Substitutions in a nanobody directed at the DnaB-helicase binding domain of bacterial DNA primase

Target sequence: MSFKFLYLRRGKNLQDEGDRLAYIEEVLKEIAKLSKAVEKDHYLRQLATEFSLSLDALKQQQQIYLSENKNLQSRGSPAKSLW

Starting nanobody (VHH) sequence: QVQLVESGGGLVQAGGSLRLSCAASGSISSMFNVGWYRQAPGKQREVVATSSYSGTTDYADSVKGRFTISRDNDKNTVDLQMNNLKPEDTADYYCRASFLDRGSGLEPYWGQGTQVTVSS

Modelled complex:
Amino acid sequence: MSFKFLYLRRGKNLQDEGDRLAYIEEVLKEIAKLSKAVEKDHYLRQLATEFSLSLDALKQQQQIYLSENKNLQSRGSPAKSLW
Amino acid sequence: QVQLVESGGGLVQAGGSLRLSCAASGSISSMFNVGWYRQAPGKQREVVATSSYSGTTDYADSVKGRFTISRDNDKNTVDLQMNNLKPEDTADYYCRASFLDRGSGLEPYWGQGTQVTVSS
Repeated sequence: MSFKFLYLRRGKNLQDEGDRLAYIEEVLKEIAKLSKAVEKDHYLRQLATEFSLSLDALKQQQQIYLSENKNLQSRGSPAKSLW
Repeated sequence: QVQLVESGGGLVQAGGSLRLSCAASGSISSMFNVGWYRQAPGKQREVVATSSYSGTTDYADSVKGRFTISRDNDKNTVDLQMNNLKPEDTADYYCRASFLDRGSGLEPYWGQGTQVTVSS
């Protein structure tokens, strides 16, 4: 997982709000692809600590993303995983 | 602090068009991910269209090709252009947006809803 996070931040300046939000979004999408709840919790906590975000808010984002993806992608176009 | 206000709903004949708009107030940050949802009487709320922060858009199959989501991060607005409307599109429409605010931490916010009625 940490190698994938390093890959996702390539070429980004995380001091810039736009790059930071893009990075956070990409990480959340990758976490949503994980099947093991313990792994999801681990990486959400890392993200929360790194950016001083609420863990509860990140968990809500995960539920929203997963619910939206199921409804919008039910027709069988799975996203390519970086895992 | 953050409030989302939808506008643009109303009564329209089948085949017509409406543009819904959602404006955020009270936020000092850009919108993160955004979406439009709808709920018809007696049905569960369903996602209609989403726009990621990076600009990737996705649509429910029932509206694809007819509805277009767009966003303006400078004005903190998100719109839904609805074309070729059908009676099945009749619902309350809700805007959802998340913000990177110090106090909110990406919590989702919801608007109050705007009613769309499509007559046959």

The site was a largely helical surface of the target. In the starting complex, the nanobody's CDR1 and CDR2 met the helix bearing target residues L21 and E25, while CDR3 and part of the framework lay along the stretch from target A57 to L72. All structures and binding outcomes described here were computed, and none was measured. Residues are numbered sequentially along each chain, not by an antibody convention. Each mutant was made from, and compared with, the working design, meaning the best one up to that point.

Mutant 1. Predicted affinity after P108V, in CDR3, stood far below that of the working design. The proline had rested against target Q60 and I64, and with valine no reliable binding arrangement emerged. Since valine is also small and nonpolar, the loss may reflect proline's ring shape or its restraint of the loop backbone.

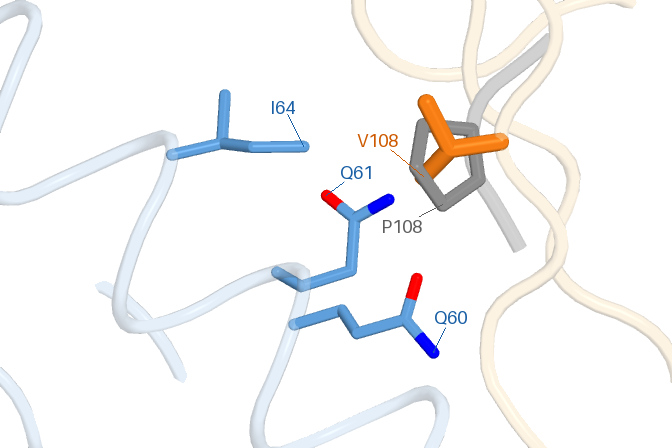
P108V overlaid on the earlier design's pose near target Q60, Q61 and I64, with the old side chain gray, the new one orange and target residues blue. Each close-up shows one of several predicted models, with close polar atoms joined by dashes; only those that persist from model to model count as bonds in the text.

Mutant 2. The S30K variant, altered in CDR1, roughly kept its predicted affinity. Serine had only grazed target E17, whereas the lysine residue hydrogen-bonded to it through backbone. No salt bridge appeared despite the opposite charges, and S30 was retained.

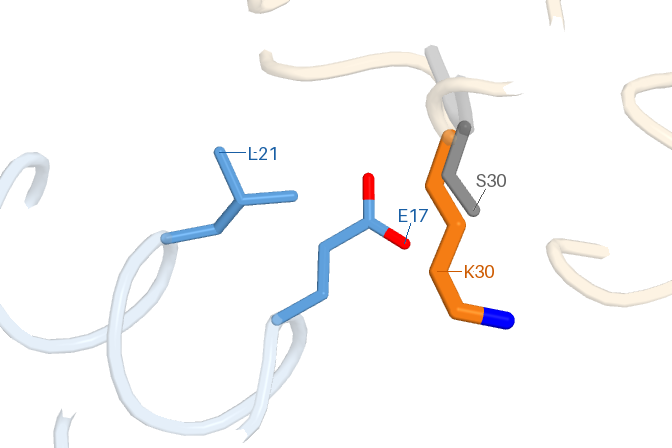
S30K beside target E17 and L21.

Mutant 3. With F32K, in CDR1, modelled affinity was greatly diminished. The phenylalanine had nestled among target L21, I24, E25, L28 and Q61, and the lysine mutant could not be placed with confidence. This patch is largely hydrophobic, so burying a charge there probably cost more than nearby E25 could repay.

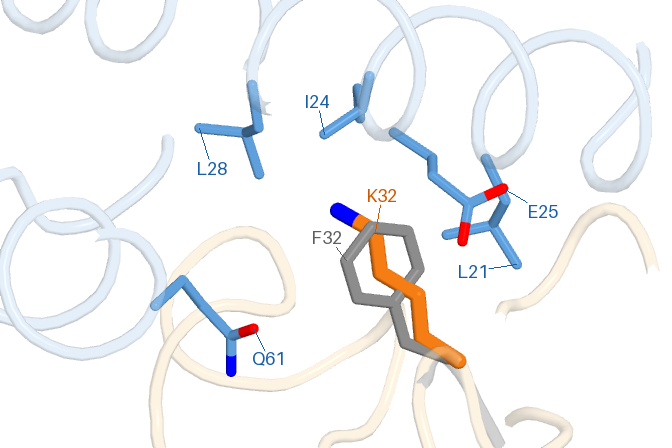
F32K overlaid on the earlier pose, among target L21, I24, E25, L28 and Q61.

Mutant 4. Versus the working design, L106Q in CDR3 was predicted to bind about equally well. The backbone hydrogen bond from L106 to target Q61 disappeared, and glutamine found no lasting partner. Binder N33 also lost its bond to Q61, while binder S52 gained one to target E25, perhaps in compensation. The substitution was not kept.

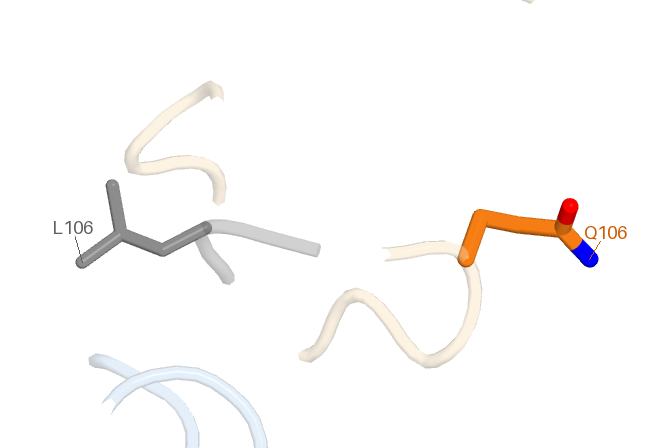
L106Q, with the old binder overlaid on the new pose and no target residue near enough to draw.

Mutant 5. For predicted binding, the combination of T50N in CDR2 with G105D and L106F in CDR3 was detrimental. T50 had lain against target E68 and L72, G105 had brushed target L53 and A57, and L106 had bonded through backbone to target Q61. The mutant had no dependable pose, and this comparison could not assign the loss to any one substitution.

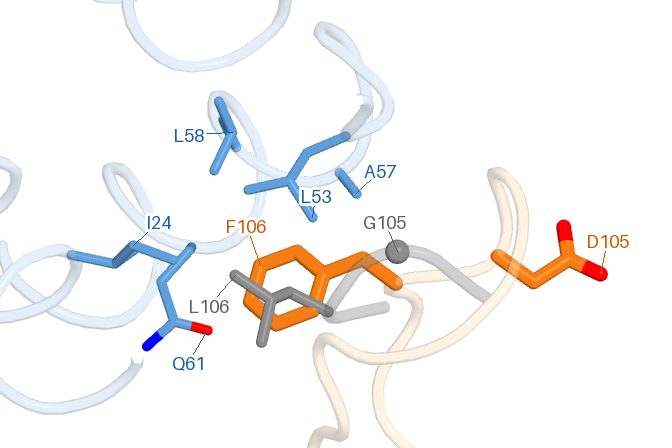
L106F and G105D near target I24, L53, A57, L58 and Q61.

Mutant 6. With L100K included in CDR3, the nanobody was expected to outbind the working design. Leucine had touched target L21, whereas lysine made no persistent contact, and binder L106 now leaned on target L53. The gain may have come indirectly, from a resettling of the loop, since the lysine's own contacts did not explain it. L100K was carried forward.

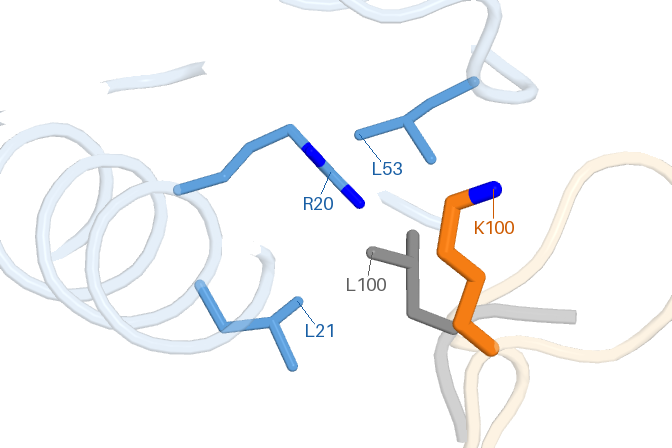
L100K near target R20, L21 and L53.

Mutant 7. Computed affinity after S98D, in CDR3, fell far below that of the working design. Serine had hydrogen-bonded to target Q61, and aspartate left the complex without a trustworthy pose. A carboxylate is costly to shield from water and cannot donate a hydrogen bond as a hydroxyl does, and either property may have mattered.

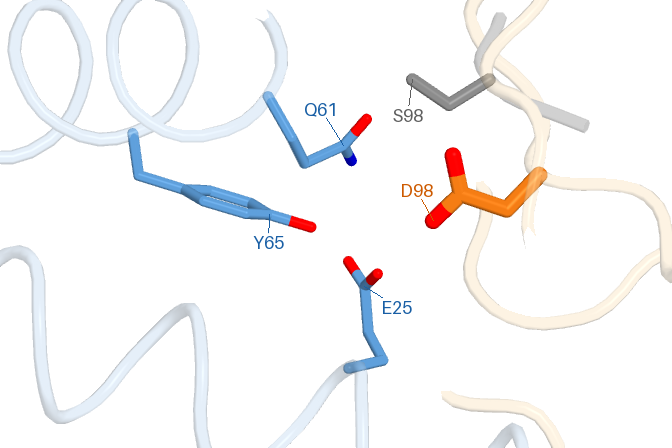
S98D near target E25, Q61 and Y65.

Mutant 8. The R96V variant, changed at the base of CDR3, lost much of its predicted affinity. Arginine had lain along target I64 and formed a salt bridge with target E68. Valine has neither the reach nor the charge for that dual role, which probably explains why no convincing complex was obtained.

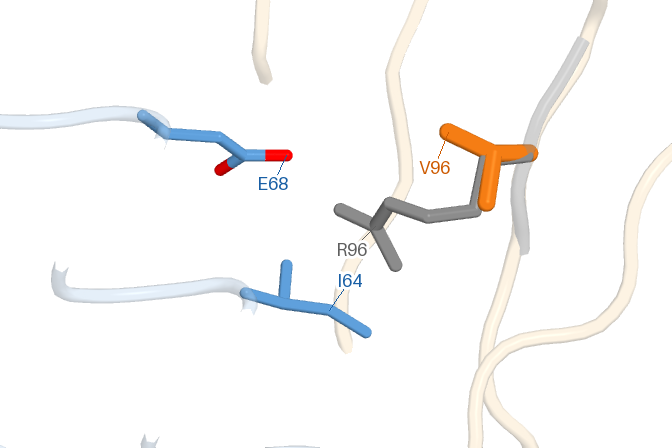
R96V overlaid on the earlier pose, beside target I64 and E68.

Mutant 9. With S98T, in CDR3, modelled affinity improved. Threonine kept the hydrogen bond to target Q61 and also pressed against that residue, suggesting that an added methyl group suited this position where a charge had not. Binder N33 gained a bond to target Y65, and K100 reached target L21 and L53. Binder S54 lost a bond to target E25, and L106 lost its L53 contact and its backbone bond to Q61. S98T joined L100K in the working design.

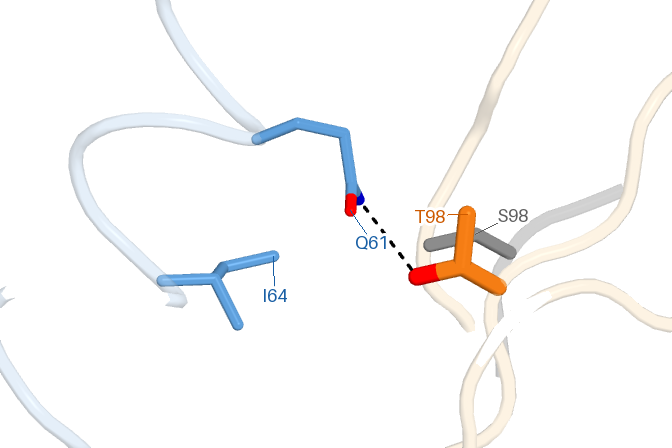
S98T beside target Q61 and I64.

Mutant 10. Versus the working design, T50N alone was predicted to bind far worse. This CDR2 threonine had sat against target E68 and L72, and asparagine gave no reliable pose. A polar amide probably fitted the leucine surface less well than a branched side chain with a methyl group. T50N may thus have contributed to the loss in mutant 5.

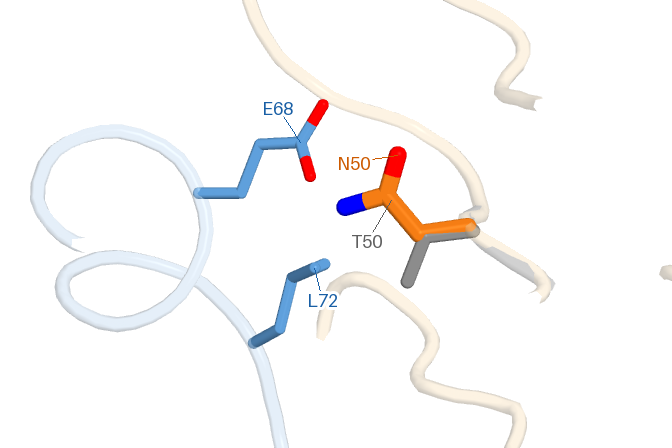
T50N overlaid on the earlier pose, beside target E68 and L72.

Mutant 11. For computed binding, F32L in CDR1 together with T98N and P108E in CDR3 was strongly detrimental. F32 had contacted target L21, E25 and L28, T98 had bonded to and rested on target Q61, and P108 had covered target Q60 and I64. No credible arrangement remained. Each position had already proved sensitive to a different substitution, so the shares of the loss could not be separated.

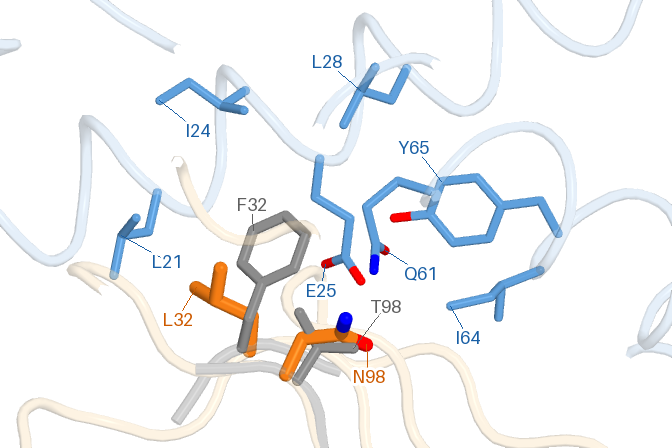
F32L and T98N overlaid on the earlier pose, near target L21, E25, L28, Q61 and Y65.

Mutant 12. With G103A included in CDR3, the nanobody was expected to underperform the working design. Glycine and alanine alike only skimmed target S52, but binder F32 lost touch with target L28, and binder D58 with target L72. The local contacts did not explain the result; the loop may have needed a backbone conformation more accessible to glycine.

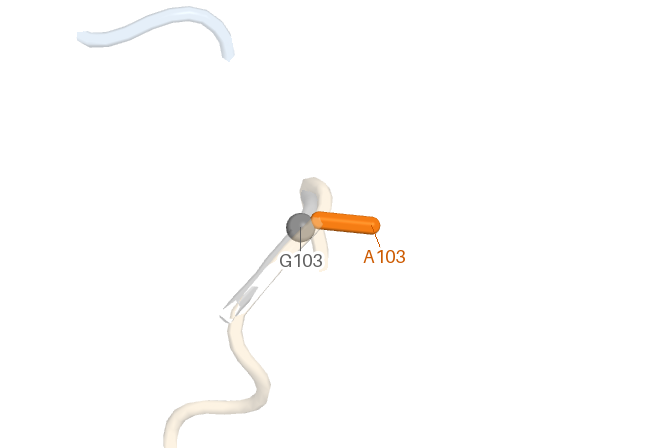
G103A, with no target residue near enough to draw.

Mutant 13. Predicted affinity after I28T, in CDR1, stood about level with that of the working design. Neither isoleucine nor threonine made lasting contact with the target, so the added polarity apparently mattered little. The binder kept I28.

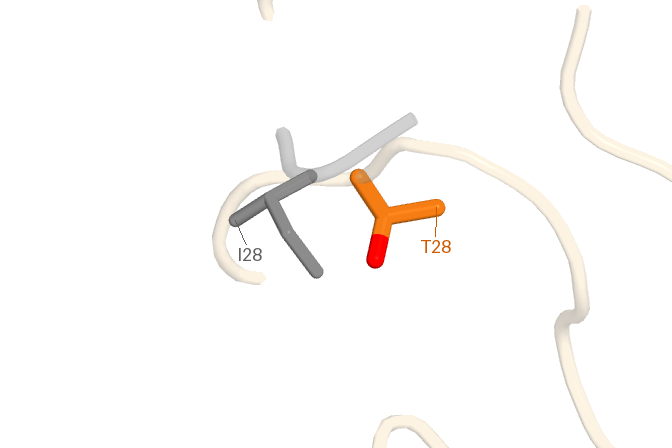
I28T, with no target residue in drawing range.

Mutant 14. The K100R variant, altered in CDR3, lost predicted affinity. Lysine had lain against target L21 and L53. Arginine kept only the L53 contact and brought its positive charge close to target R20, while binder S30 lost a hydrogen bond to target E17. Lysine is positive too, so the likely difficulty was where the longer arginine placed its charge.

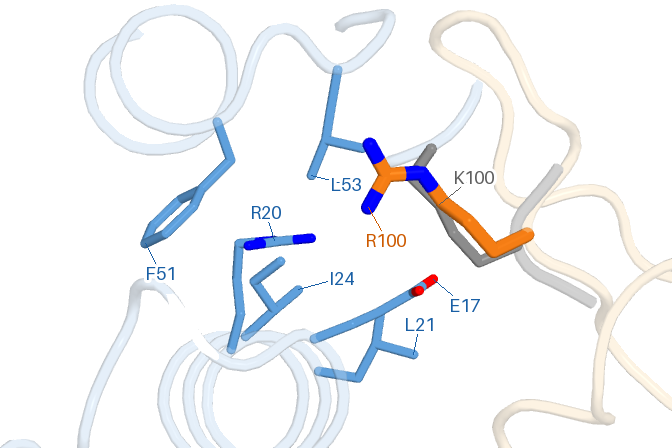
K100R near target E17, R20, L21 and L53.

Mutant 15. With T57A, in CDR2, modelled affinity was essentially retained. A hydrogen bond between the backbones of T57 and target R75 disappeared, as did the contact of binder D58 with target L72, and alanine had no stable partner. These peripheral interactions seemed to contribute little. The substitution was not adopted.

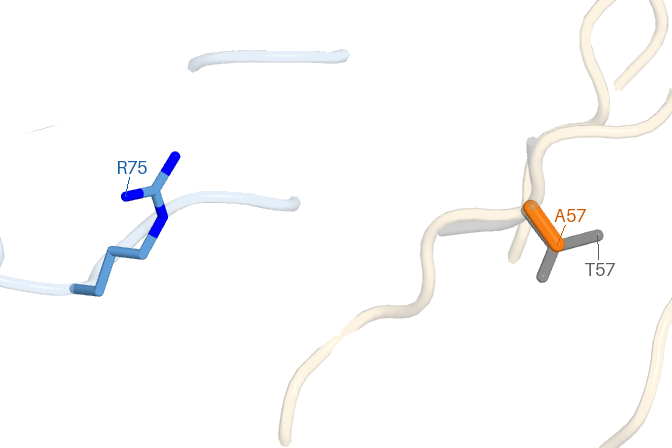
T57A beside target R75.

Mutant 16. Versus the working design, the mutant combining Y53F and S54T in CDR2 with L106F in CDR3 was predicted to bind better. F53 preserved the tyrosine's contacts with target G18, L21 and A22 and its backbone bond to target E25. T54 kept the backbone bond to E25, added a further hydrogen bond to it, and touched A22. Where L106 had rested only on target Q61, F106 spread across target L21, L53, L58 and Q61. Binder N33 and T98 lost their bonds to target Y65 and Q61, respectively, and K100 left L53. Broader nonpolar coverage plausibly outweighed these losses, although no single substitution could be credited. All three were carried forward.

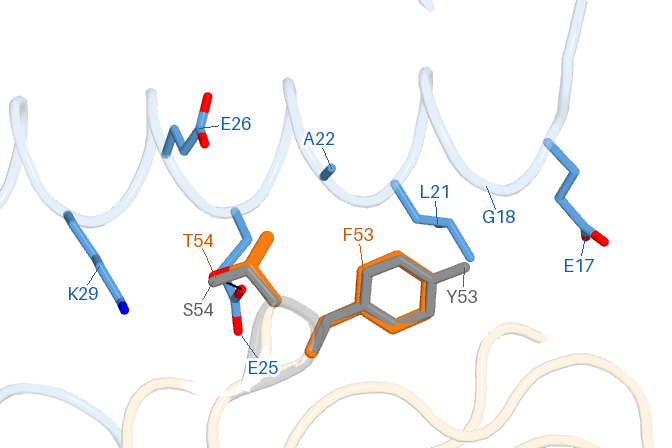
Y53F and S54T near target G18, L21, A22 and E25.

Mutant 17. For predicted binding, S104R in CDR3 was severely detrimental. The serine had fitted against target L53 and S54, with a hydrogen bond joining its backbone to that of target S54. Arginine yielded no dependable pose, perhaps because its bulk prevented the two loops from approaching so closely.

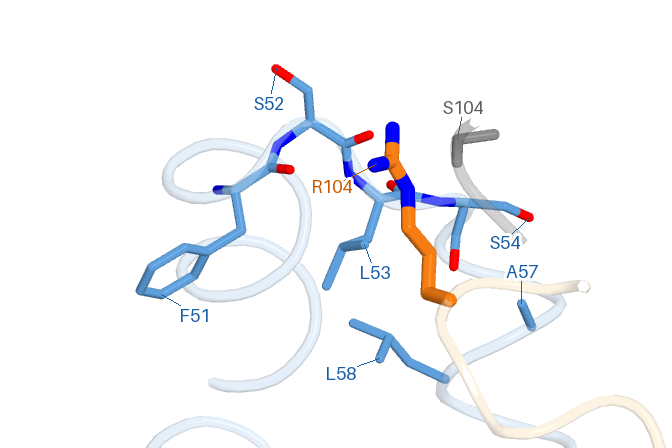
S104R overlaid on the earlier pose, near target S52, L53, S54 and A57.

Mutant 18. With G105D alone included in CDR3, the nanobody was expected to fall far short of the working design. Glycine had made only glancing contact with target A57, yet the aspartate mutant could not be positioned reliably. It may have strained the turn or forced a charge against target L53 and A57. In mutant 5, L106F had therefore been accompanied by two substitutions that were each unfavorable when tried singly.

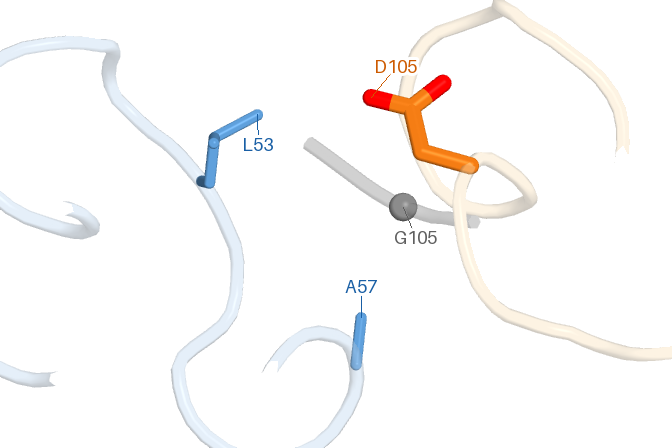
G105D overlaid on the earlier pose, beside target L53 and A57.

Mutant 19. Computed affinity after S30K, in CDR1, stood below that of the working design. Serine by now hydrogen-bonded to target E17, and the lysine residue instead bonded through backbone and leaned against it. Binder K100 shifted from target L21 to L53, while T98 and the F106 backbone gained bonds to target Q61. These exchanges did not clearly explain the loss. The same substitution had been neutral in mutant 2, when serine had less of a contact to give up. S30 was retained.

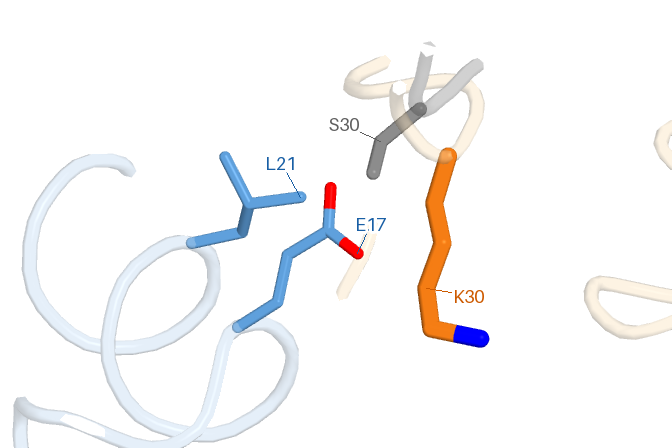
S30K next to target E17 and L21.

The best design overall was mutant 16, which carried Y53F, S54T, S98T, L100K and L106F. It was predicted to bind far better than the starting nanobody, with moderate confidence in the modelled interface.

Final sequence: QVQLVESGGGLVQAGGSLRLSCAASGSISSMFNVGWYRQAPGKQREVVATSSFTGTTDYADSVKGRFTISRDNDKNTVDLQMNNLKPEDTADYYCRATFKDRGSGFEPYWGQGTQVTVSS

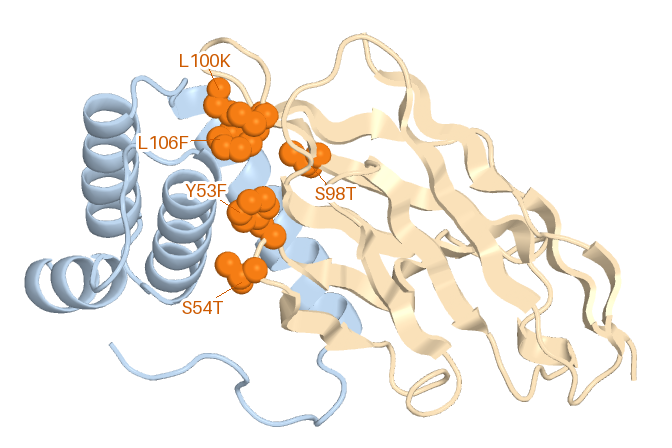
The whole final complex, with the target pale blue, the binder pale orange and side chains that differ from the start as orange spheres.

For this target, the predictions favored nonpolar coverage around L21, flanked by specific polar contacts. Binder F32, F53 and F106 all met target L21, with F106 extending to target L53 and L58, although F53 and F106 were favored only as part of a group with T54. That threonine and the backbone at position 53 engaged target E25. Along the other helix, the models favored a small, uncharged threonine at binder position 98 and proline at 108, against target Q60, Q61 and I64. They also favored a long, positive arginine at 96 for target E68 and threonine at 50 against E68 and L72, supported by framework Y37 and V47. The CDR3 tip did best with its small G103, S104 and G105, and lysine was preferred to leucine or arginine at 100.

The predictions disfavored a charge at binder position 32, aspartate at 98 or 105, an amide at 50, valine at 96 or 108, and added bulk at the CDR3 tip. They also argued against placing a positive charge close to target R20 or replacing S30 once it bonded to target E17. Binder positions 28 and 57 tolerated the substitutions tried but offered no predicted gain.